The site on the anthozoan p53 and DNA damage-regulated protein 1 posed a mixed chemical problem. Its helices carried charged and polar side chains beside aliphatic ones, while its strands offered aromatic rings and backbone hydrogen-bonding groups. A binder had to cover the nonpolar surface without stripping water from polar groups that it could not pair.

The target sequence, possibly one domain of the protein, was: MADRLASQTLQKFAELEELAQEIMEDKQQIVELDRQRNTNREALRMLKKEDKSGNNGASSSKPWVCFGNMFIKLPNGNVQAMLQQDQKNLDEEVSRLRKELKPKVSKLHELEGLPEVKGFDLTALTKDDLQSLEP

The starting binder, a 118-residue nanobody, was: QVQLVESGGGLVQPGGSLRLSCAASGFTISNYIMNWYRQVPGQGLEWVTSIDTDGGTYYADSVKGRFTVSRDNPKSTVSLQMNSLKPEDTGVYYCMAPLGGSIFVAHWGQGTQVTVSS

Here is the predicted structure of the unmutated complex.
């Protein structure tokens, strides 16, 4: 009887730790994807200004696009389309992660409320951290 | 808006030192790897150094041990300390930010001239 209660308690702590790890990994991924979204937005803004700034004989600007260690000049309109598609892909991935994260956070709070785990110092996301993840 | 402005170039004797600065505006430099390139007379652009978002630094073999790149994100600046300068370091030095997420567009500053001559 006592051995089974101890085993159940250890199993709940293992479940809680694994879930917390998943949440932290998802949060870190969202932060990384948000960085990419922001840099895409800034690149698009720059390219749109270059299109509008065509002076004296219409700018046919070909921005330099980085591929690893190489720079390739591509038509501005093509680069804008590529960045816009990438932005849509990033938006979808962030949305997917946020939707999947909510039930994980709810489950974590449920596990933290169980008598077996109360009173232990556990690392968990704060409410402020969770608010930063909402759309 | 997005703007990179280099400064600190000049004429220096071989063995001397210079400190270049790149002031960024219109974007948050903490999100970007920041780069220095140089254009040597009669040659194309040469990568000199990079500093990533976590502060990791990378150098071309020709400058390793002599140049030090640093960033000050709150001040939106990147600096390049150049020591033990050689005549072959002469050129126009450009700051560059690769904007974008998966596809990067190189945004360049106007450049600052460094001349190493006796």
């Amino acid at each position: 009887m006592a051995d089974r209660l101890a085993s159940q308690t250890l199993q709940k702590f293992a479940e809680l730790e694994e879930l917390a790890q998943e949440i932290m990994e998802d949060k870190q991924q969202i932060v990384e994807l948000d960085r990419q979204r922001n840099t895409n937005r800034e690149a698009l803004r720059m390219l749109k200004k270059e299109d509008k700034s065509g002076n004296n004989g219409a700018s046919s600007s070909k921005p330099w696009v980085c591929f690893g260690n190489m720079f390739i000049k591509l038509p501005n309109g093509n680069v804008q389309a590529m960045l816009q598609q990438d932005q849509k892909n990033l938006d979808e991935e962030v949305s997917r992660l946020r939707k999947e994260l909510k039930p994980k956070v709810s489950k974590l709070h449920e596990l933290e409320g169980l008598p077996e785990v109360k009173g232990f110092d556990l690392t968990a996301l704060t409410k402020d951290d969770l608010q930063s993840l909402e759309p | 808006q997005v703007q990179l402005v280099e400064s600190g170039g000049g004429l220096v004797q071989p063995g001397g030192s210079l400190r270049l600065s790149c002031a960024a505006s219109g974007f948050t430099i903490s999100n970007y790897i920041m780069n220095w390139y140089r254009q040597v007379p009669g040659q194309g652009l040469e990568w000199v150094t990079s500093i990533d978002t976590d502060g990791g630094t990378y150098y071309a073999d020709s400058v390793k041990g002599r140049f030090t790149v640093s960033r000050d994100n709150p001040k939106s600046t990147v600096s390049l300390q150049m020591n033990s300068l050689k005549p072959e370091d002469t050129g126009v030095y450009y700051c560059m930010a690769p904007l974008g997420g998966s596809i990067f567009v190189a945004h360049w500053g106007q450049g600052t001239q460094v001349t190493v001559s006796s």

Numbering ran sequentially along each chain and followed no antibody scheme. All structures and outcomes were computed predictions, with no affinity measurements behind them.

In the starting model, the nanobody's third complementarity-determining region (CDR3) lay against the target helices and paired its backbone with target Trp64 and Cys66. CDR1 met target Thr39, Glu42 and Arg45. Each round introduced replacements into the template, the best design up to that point.

## Round 1: I33E and S102R

Together, I33E and S102R were predicted to be beneficial, and both entered the template. Binder position 33, in CDR1, made no persistent target contact before or after. In CDR3, Ser102 had hydrogen-bonded to target Asp86, whereas Arg102 formed salt bridges with Asp86 and Glu93 and lay against Gln36 and Leu90. A long cationic side chain reaching both carboxylates probably explained the gain, although neither replacement was tested alone.

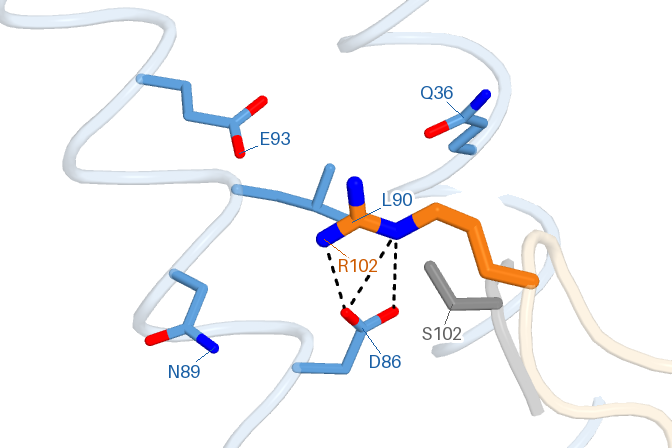
S102R is shown with target Gln36, Asp86, Leu90 and Glu93, with the old side chain gray, the new one orange and target residues blue. Each close-up shows one of several predicted models, with close polar atoms joined by dashes; the description keeps to bonds found in a majority of the models.

## Round 2: I103A

The CDR3 replacement I103A ranked worse than the template. Ile103 had rested against target Met82 and Leu83, and the alanine variant could not be placed reliably. A lone methyl group was presumably too short to cover this hydrophobic patch.

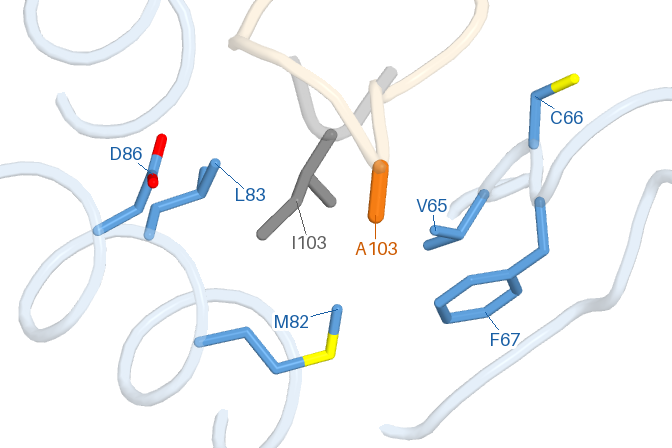
I103A is shown among target Val65, Phe67, Met82 and Leu83.

## Round 3: L99Q

L99Q, also in CDR3, was computed to be strongly unfavorable. Leu99 had contacted target Ala43 and Met46, but the variant yielded no dependable binding geometry. Glutamine is of similar size, so the likely cost lay in putting a polar amide against side chains that offered it little hydrogen bonding.

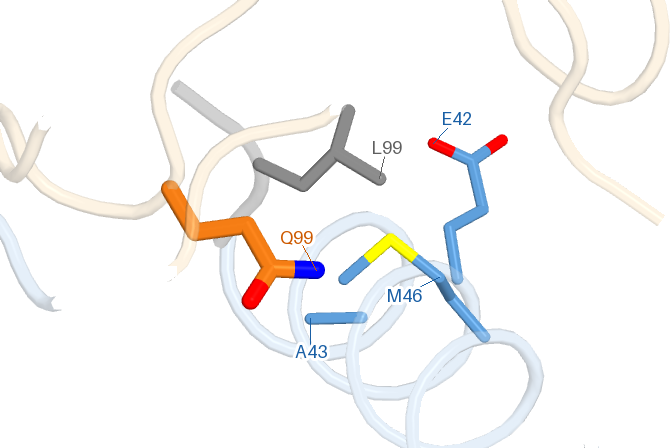
L99Q is overlaid on the template's pose beside target Glu42, Ala43 and Met46.

## Round 4: N31E and I103F

The pairing of N31E with I103F was predicted to be deleterious. In CDR1, Glu31 gave up the contact that Asn31 had made with target Thr39. Phe103 retained target Met82 and Leu83 and added Val65, Phe67 and Asp86, yet binder Phe27 lost its contact with target Glu42, and binder Tyr32 its hydrogen bond to that residue. The ring may have shifted the binder, or the new carboxylate may have been repelled by Glu42.

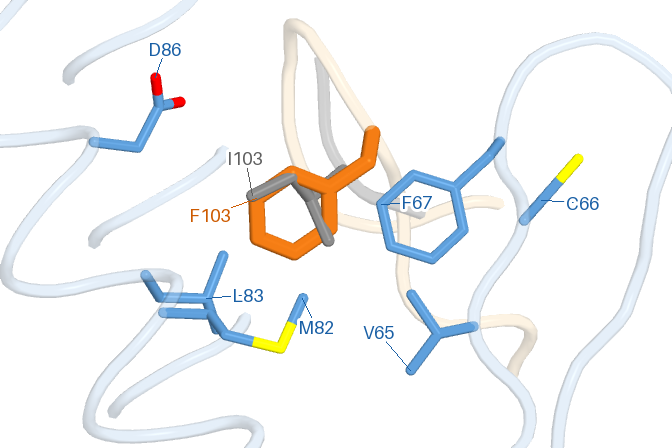
I103F is shown with target Val65, Phe67, Met82, Leu83 and Asp86.

## Round 5: A106L

A106L was predicted to be neutral and was not retained. This CDR3 residue kept its backbone hydrogen bond to target Trp64, and leucine added packing against Trp64 and Phe71. The position appeared to have room for a larger side chain but little need of one.

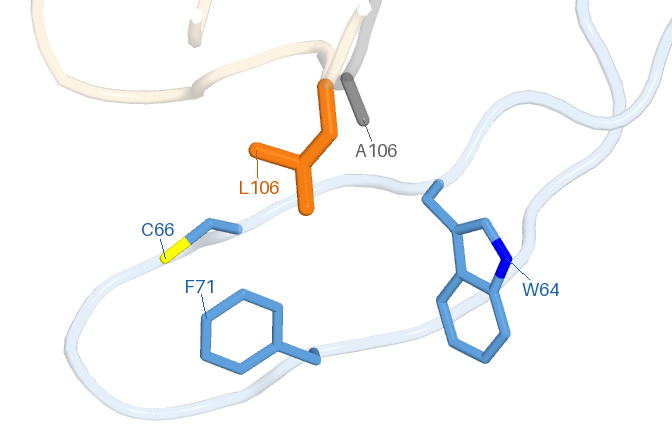
A106L is shown beside target Trp64, Cys66 and Phe71.

## Round 6: V105F

With V105F in CDR3, the design ranked worse. Val105 had sat against target Met46 and Leu47, and phenylalanine also reached Ala43, Pro63 and Val65. However, binder Leu99 lost contact with target Ala43, as did binder Phe27 with target Glu42. The ring seemingly made room for itself at the expense of other interface residues.

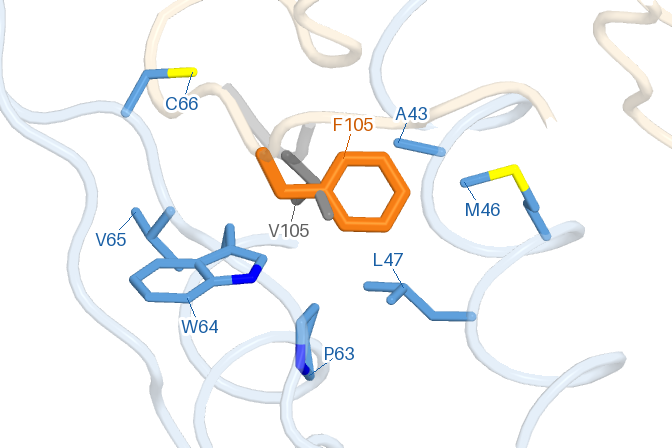
V105F is shown among target Ala43, Met46, Leu47, Pro63 and Val65.

## Round 7: Y32F and L99N

Y32F combined with L99N was computed to be unfavorable. The first removed the CDR1 hydroxyl available to hydrogen-bond with target Glu42, and the second put an amide where leucine had met target Ala43 and Met46. The result agreed with a nonpolar preference at binder position 99, but the modelled complex was uncertain and the two effects could not be separated.

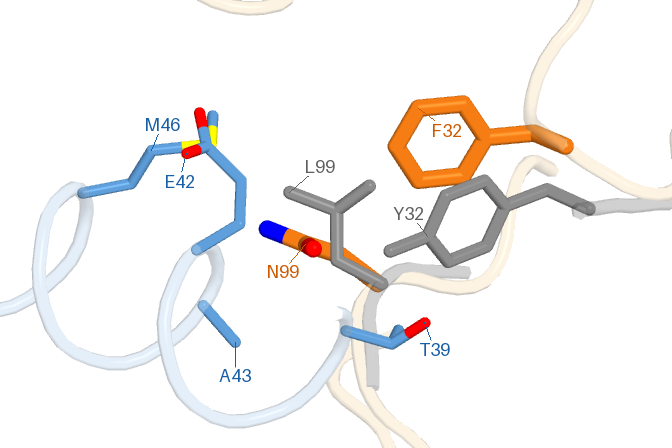
L99N and Y32F are shown with target Thr39, Glu42, Ala43 and Met46.

## Round 8: F27K and G100N

The variant carrying F27K and G100N ranked far worse. It had no trustworthy placement, leaving only the template's contacts as a guide. There, CDR1 Phe27 leaned on target Glu42, while CDR3 Gly100 grazed target Thr39, Asn40 and Ala43. Loss of the ring, crowding of the helix by asparagine, or both could have been responsible.

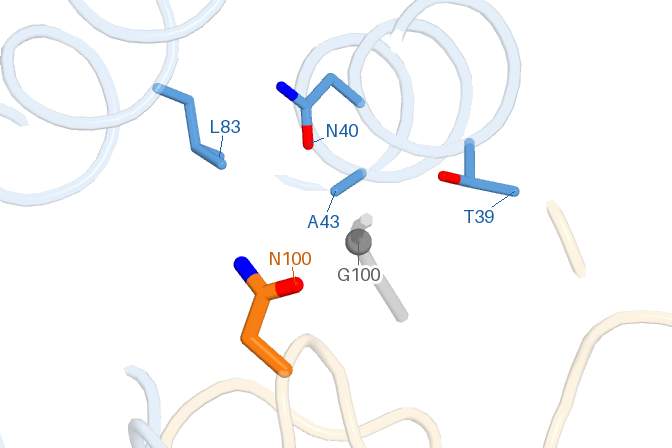
G100N is superimposed on the template's pose near target Thr39, Asn40, Ala43 and Leu83.

## Round 9: G100L and V105W

G100L with V105W was predicted to be strongly deleterious. Both added bulk where CDR3 approached a target helix, the first near Thr39 and Asn40 and the second near Met46 and Leu47. Steric crowding was plausible, although no reliable model emerged to show it.

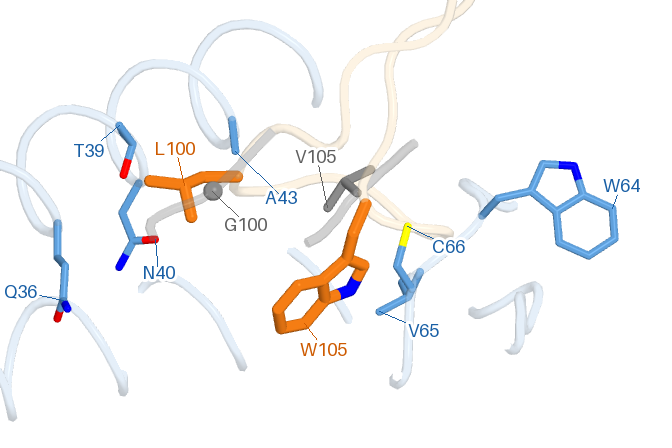
V105W and G100L are overlaid on the template's pose with target Thr39, Asn40, Ala43 and Val65.

## Round 10: G100S

On its own, G100S ranked far worse. Even this small side chain, introduced where glycine skimmed target Thr39, Asn40 and Ala43, left the binder's orientation unresolved. Glycine probably allowed a close approach to the helix, or a backbone conformation that other residues adopt poorly.

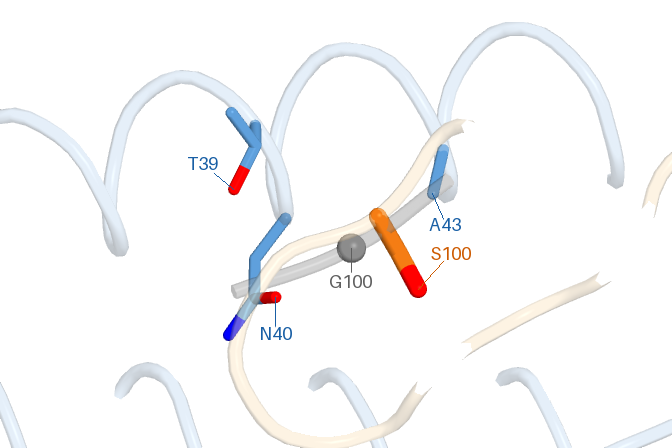
G100S is shown against target Thr39, Asn40 and Ala43.

## Round 11: P98F and V105F

P98F and V105F together were computed to be strongly unfavorable. CDR3 Pro98 had only brushed target Cys66, Val105 had met target Met46 and Leu47, and the variant's contacts could not be assigned. Because V105F alone had cost less, removing the proline seemed to add a penalty, perhaps by loosening the loop or introducing further bulk.

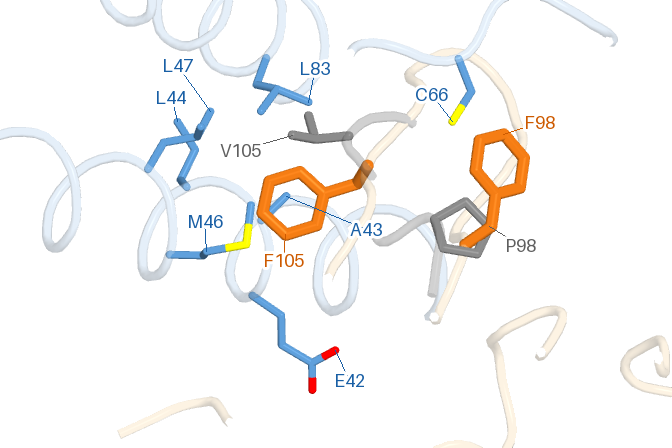
V105F and P98F are laid onto the template's pose beside target Ala43, Met46, Leu47 and Cys66.

## Round 12: R102Y and V105I

The combination of R102Y and V105I ranked worse. The arginine's salt bridges to target Asp86 and Glu93 gave way to marginal tyrosine contacts with Cys66 and Asp86. Ile105 kept target Leu47 but exchanged Met46 for Ala43 and Val79. Lost charge pairing was a likely cause, though the altered packing could also have contributed.

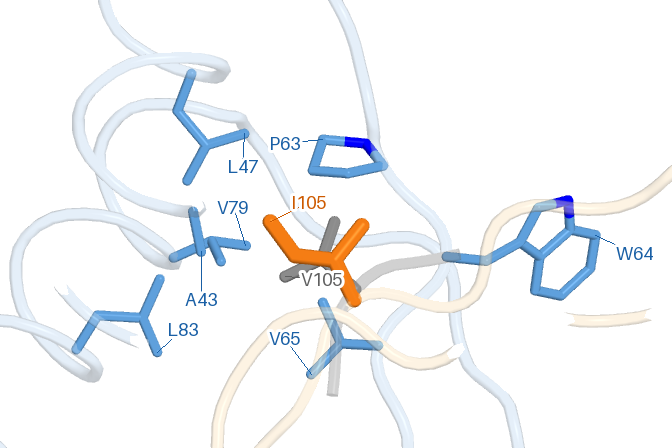
V105I is shown among target Ala43, Leu47, Val65 and Val79.

## Round 13: F104H

F104H was predicted to be beneficial and was carried forward. Like phenylalanine, the CDR3 histidine lay against target Cys66 and paired with its backbone. The only new contact was packing between binder Ala106 and target Trp64. A smaller, more polar ring may have let the loop settle along the strand, but the contacts explained little of the gain.

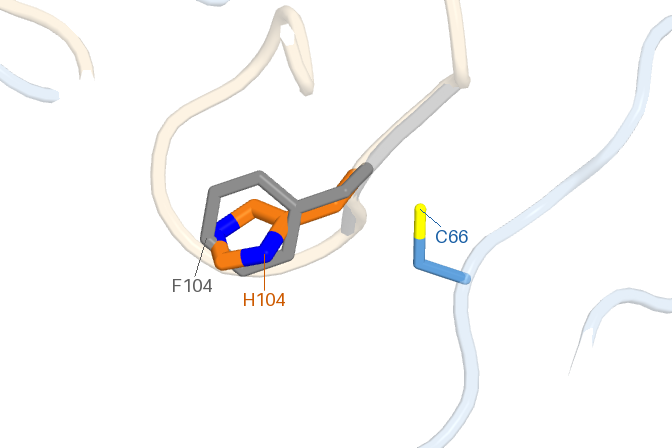
F104H is shown beside target Cys66.

## Round 14: H104I

H104I was predicted to be neutral, so histidine stayed in the template. Isoleucine preserved both the packing and the backbone hydrogen bond with target Cys66. The similar standing of such different side chains suggested that histidine's polarity was not essential, and that being smaller than phenylalanine might matter more.

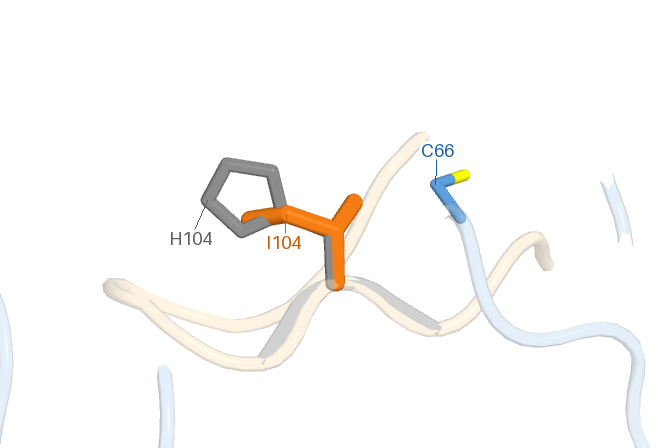
H104I is shown next to target Cys66.

## Round 15: Y32N

The CDR1 replacement Y32N was computed to be favorable and joined the template. Tyrosine had covered target Thr39 and Glu42 and hydrogen-bonded to the latter, whereas asparagine bonded to Thr39. Binder Thr28 now engaged Glu42 through both backbone and side chain, although binder Arg102 lost its packing against target Gln36 and Leu90. The smaller amide apparently allowed CDR1 to reorganize its hydrogen bonds along the helix.

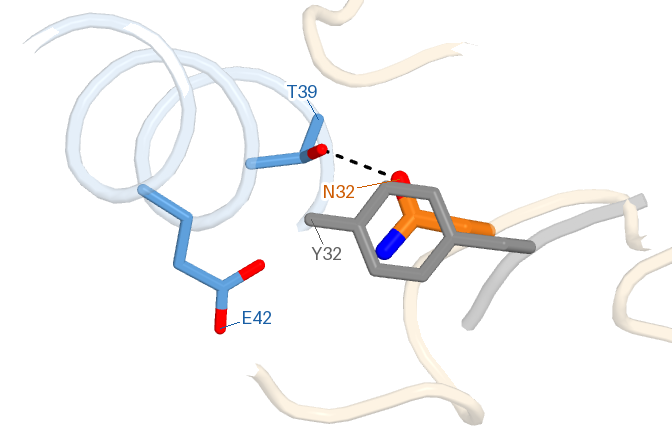
Y32N is shown with target Thr39 and Glu42.

## Round 16: N32Q

N32Q ranked about level with the template and was not adopted. Glutamine maintained the hydrogen bond to target Thr39, although binder Gly100 lost its backbone pairing with that residue. An amide of either length seemed adequate.

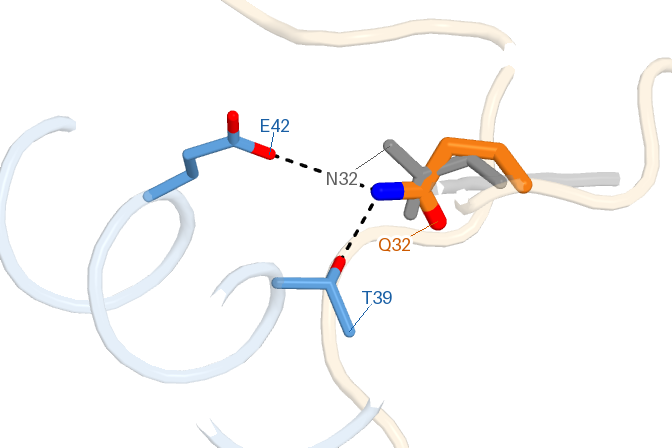
N32Q is shown near target Thr39 and Glu42.

## Round 17: N31F

N31F was predicted to be deleterious. In this template, Asn31 touched target Arg35 and shared a hydrogen bond with it involving the backbone. Phenylalanine kept only the packing, and hydrogen bonds from binder Thr28 to target Glu42 and from binder Asn32 to target Thr39 also disappeared. The bulky ring probably disturbed the polar network of CDR1.

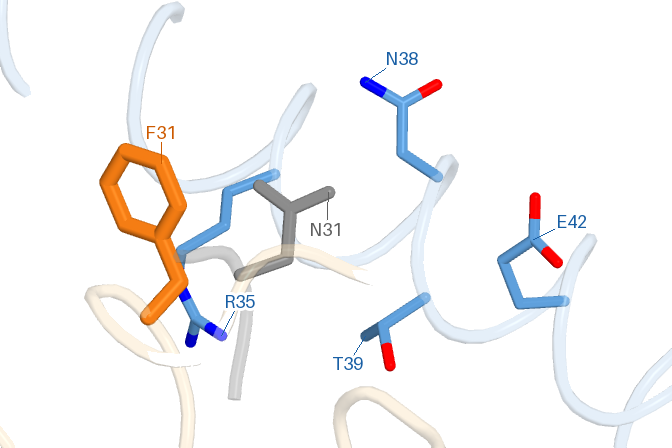
N31F is shown with target Arg35, Asn38, Thr39 and Glu42.

## Round 18: L99Y and R102Y

L99Y together with R102Y ranked far worse. Tyr99 lay on target Thr39 and Glu42 instead of Ala43 and Met46, and binder Phe27 and Thr28 lost their hold on Glu42. Tyr102 contacted target Asp86, Asn89 and Leu90 but could form no salt bridges. New backbone hydrogen bonds from CDR3 to Asp86 apparently did not compensate, and neither replacement could be assigned the penalty alone.

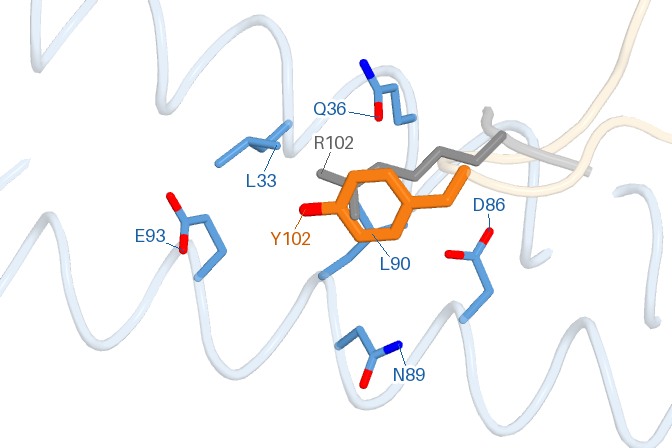
R102Y is shown among target Gln36, Asp86, Asn89, Leu90 and Glu93.

## The resulting design and the preferences of the site

The best design was the template established in round 15, which carried I33E, S102R, F104H and Y32N. It ranked far better than the starting nanobody, and its interface was predicted with confidence.

Its sequence was: QVQLVESGGGLVQPGGSLRLSCAASGFTISNNEMNWYRQVPGQGLEWVTSIDTDGGTYYADSVKGRFTVSRDNPKSTVSLQMNSLKPEDTGVYYCMAPLGGRIHVAHWGQGTQVTVSS

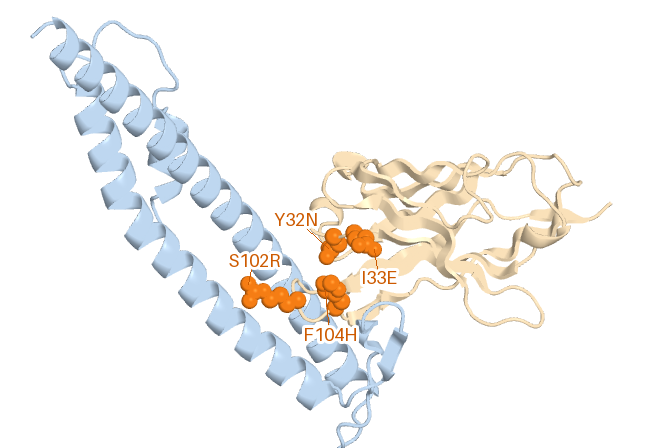
The final complex is shown with the target pale blue, the binder pale orange and the side chains from Y32N, I33E, S102R and F104H as orange spheres.

The predictions favored a CDR3 with a closely fitted aliphatic core: Leu99 on target Ala43 and Met46, Ile103 on target Met82 and Leu83, and Val105 on target Met46 and Leu47. Beside this core, they favored Gly100 against the helix and a cationic Arg102 facing target Asp86 and Glu93. Binder positions 104 and 106 paired with the target strand through their backbones and were more permissive, accepting histidine or isoleucine at 104 and alanine or leucine at 106. In CDR1, an amide at 32 directed at target Thr39 was preferred to tyrosine.

Single replacements argued against even a small side chain at binder position 100, truncation at 103, and phenylalanine at 31 or 105. They also disfavored a polar amide at 99, while the case against removing the charge at 102 rested on paired replacements. Across the rounds, added contacts from larger hydrophobic side chains brought no predicted benefit, and often came with losses elsewhere in the interface.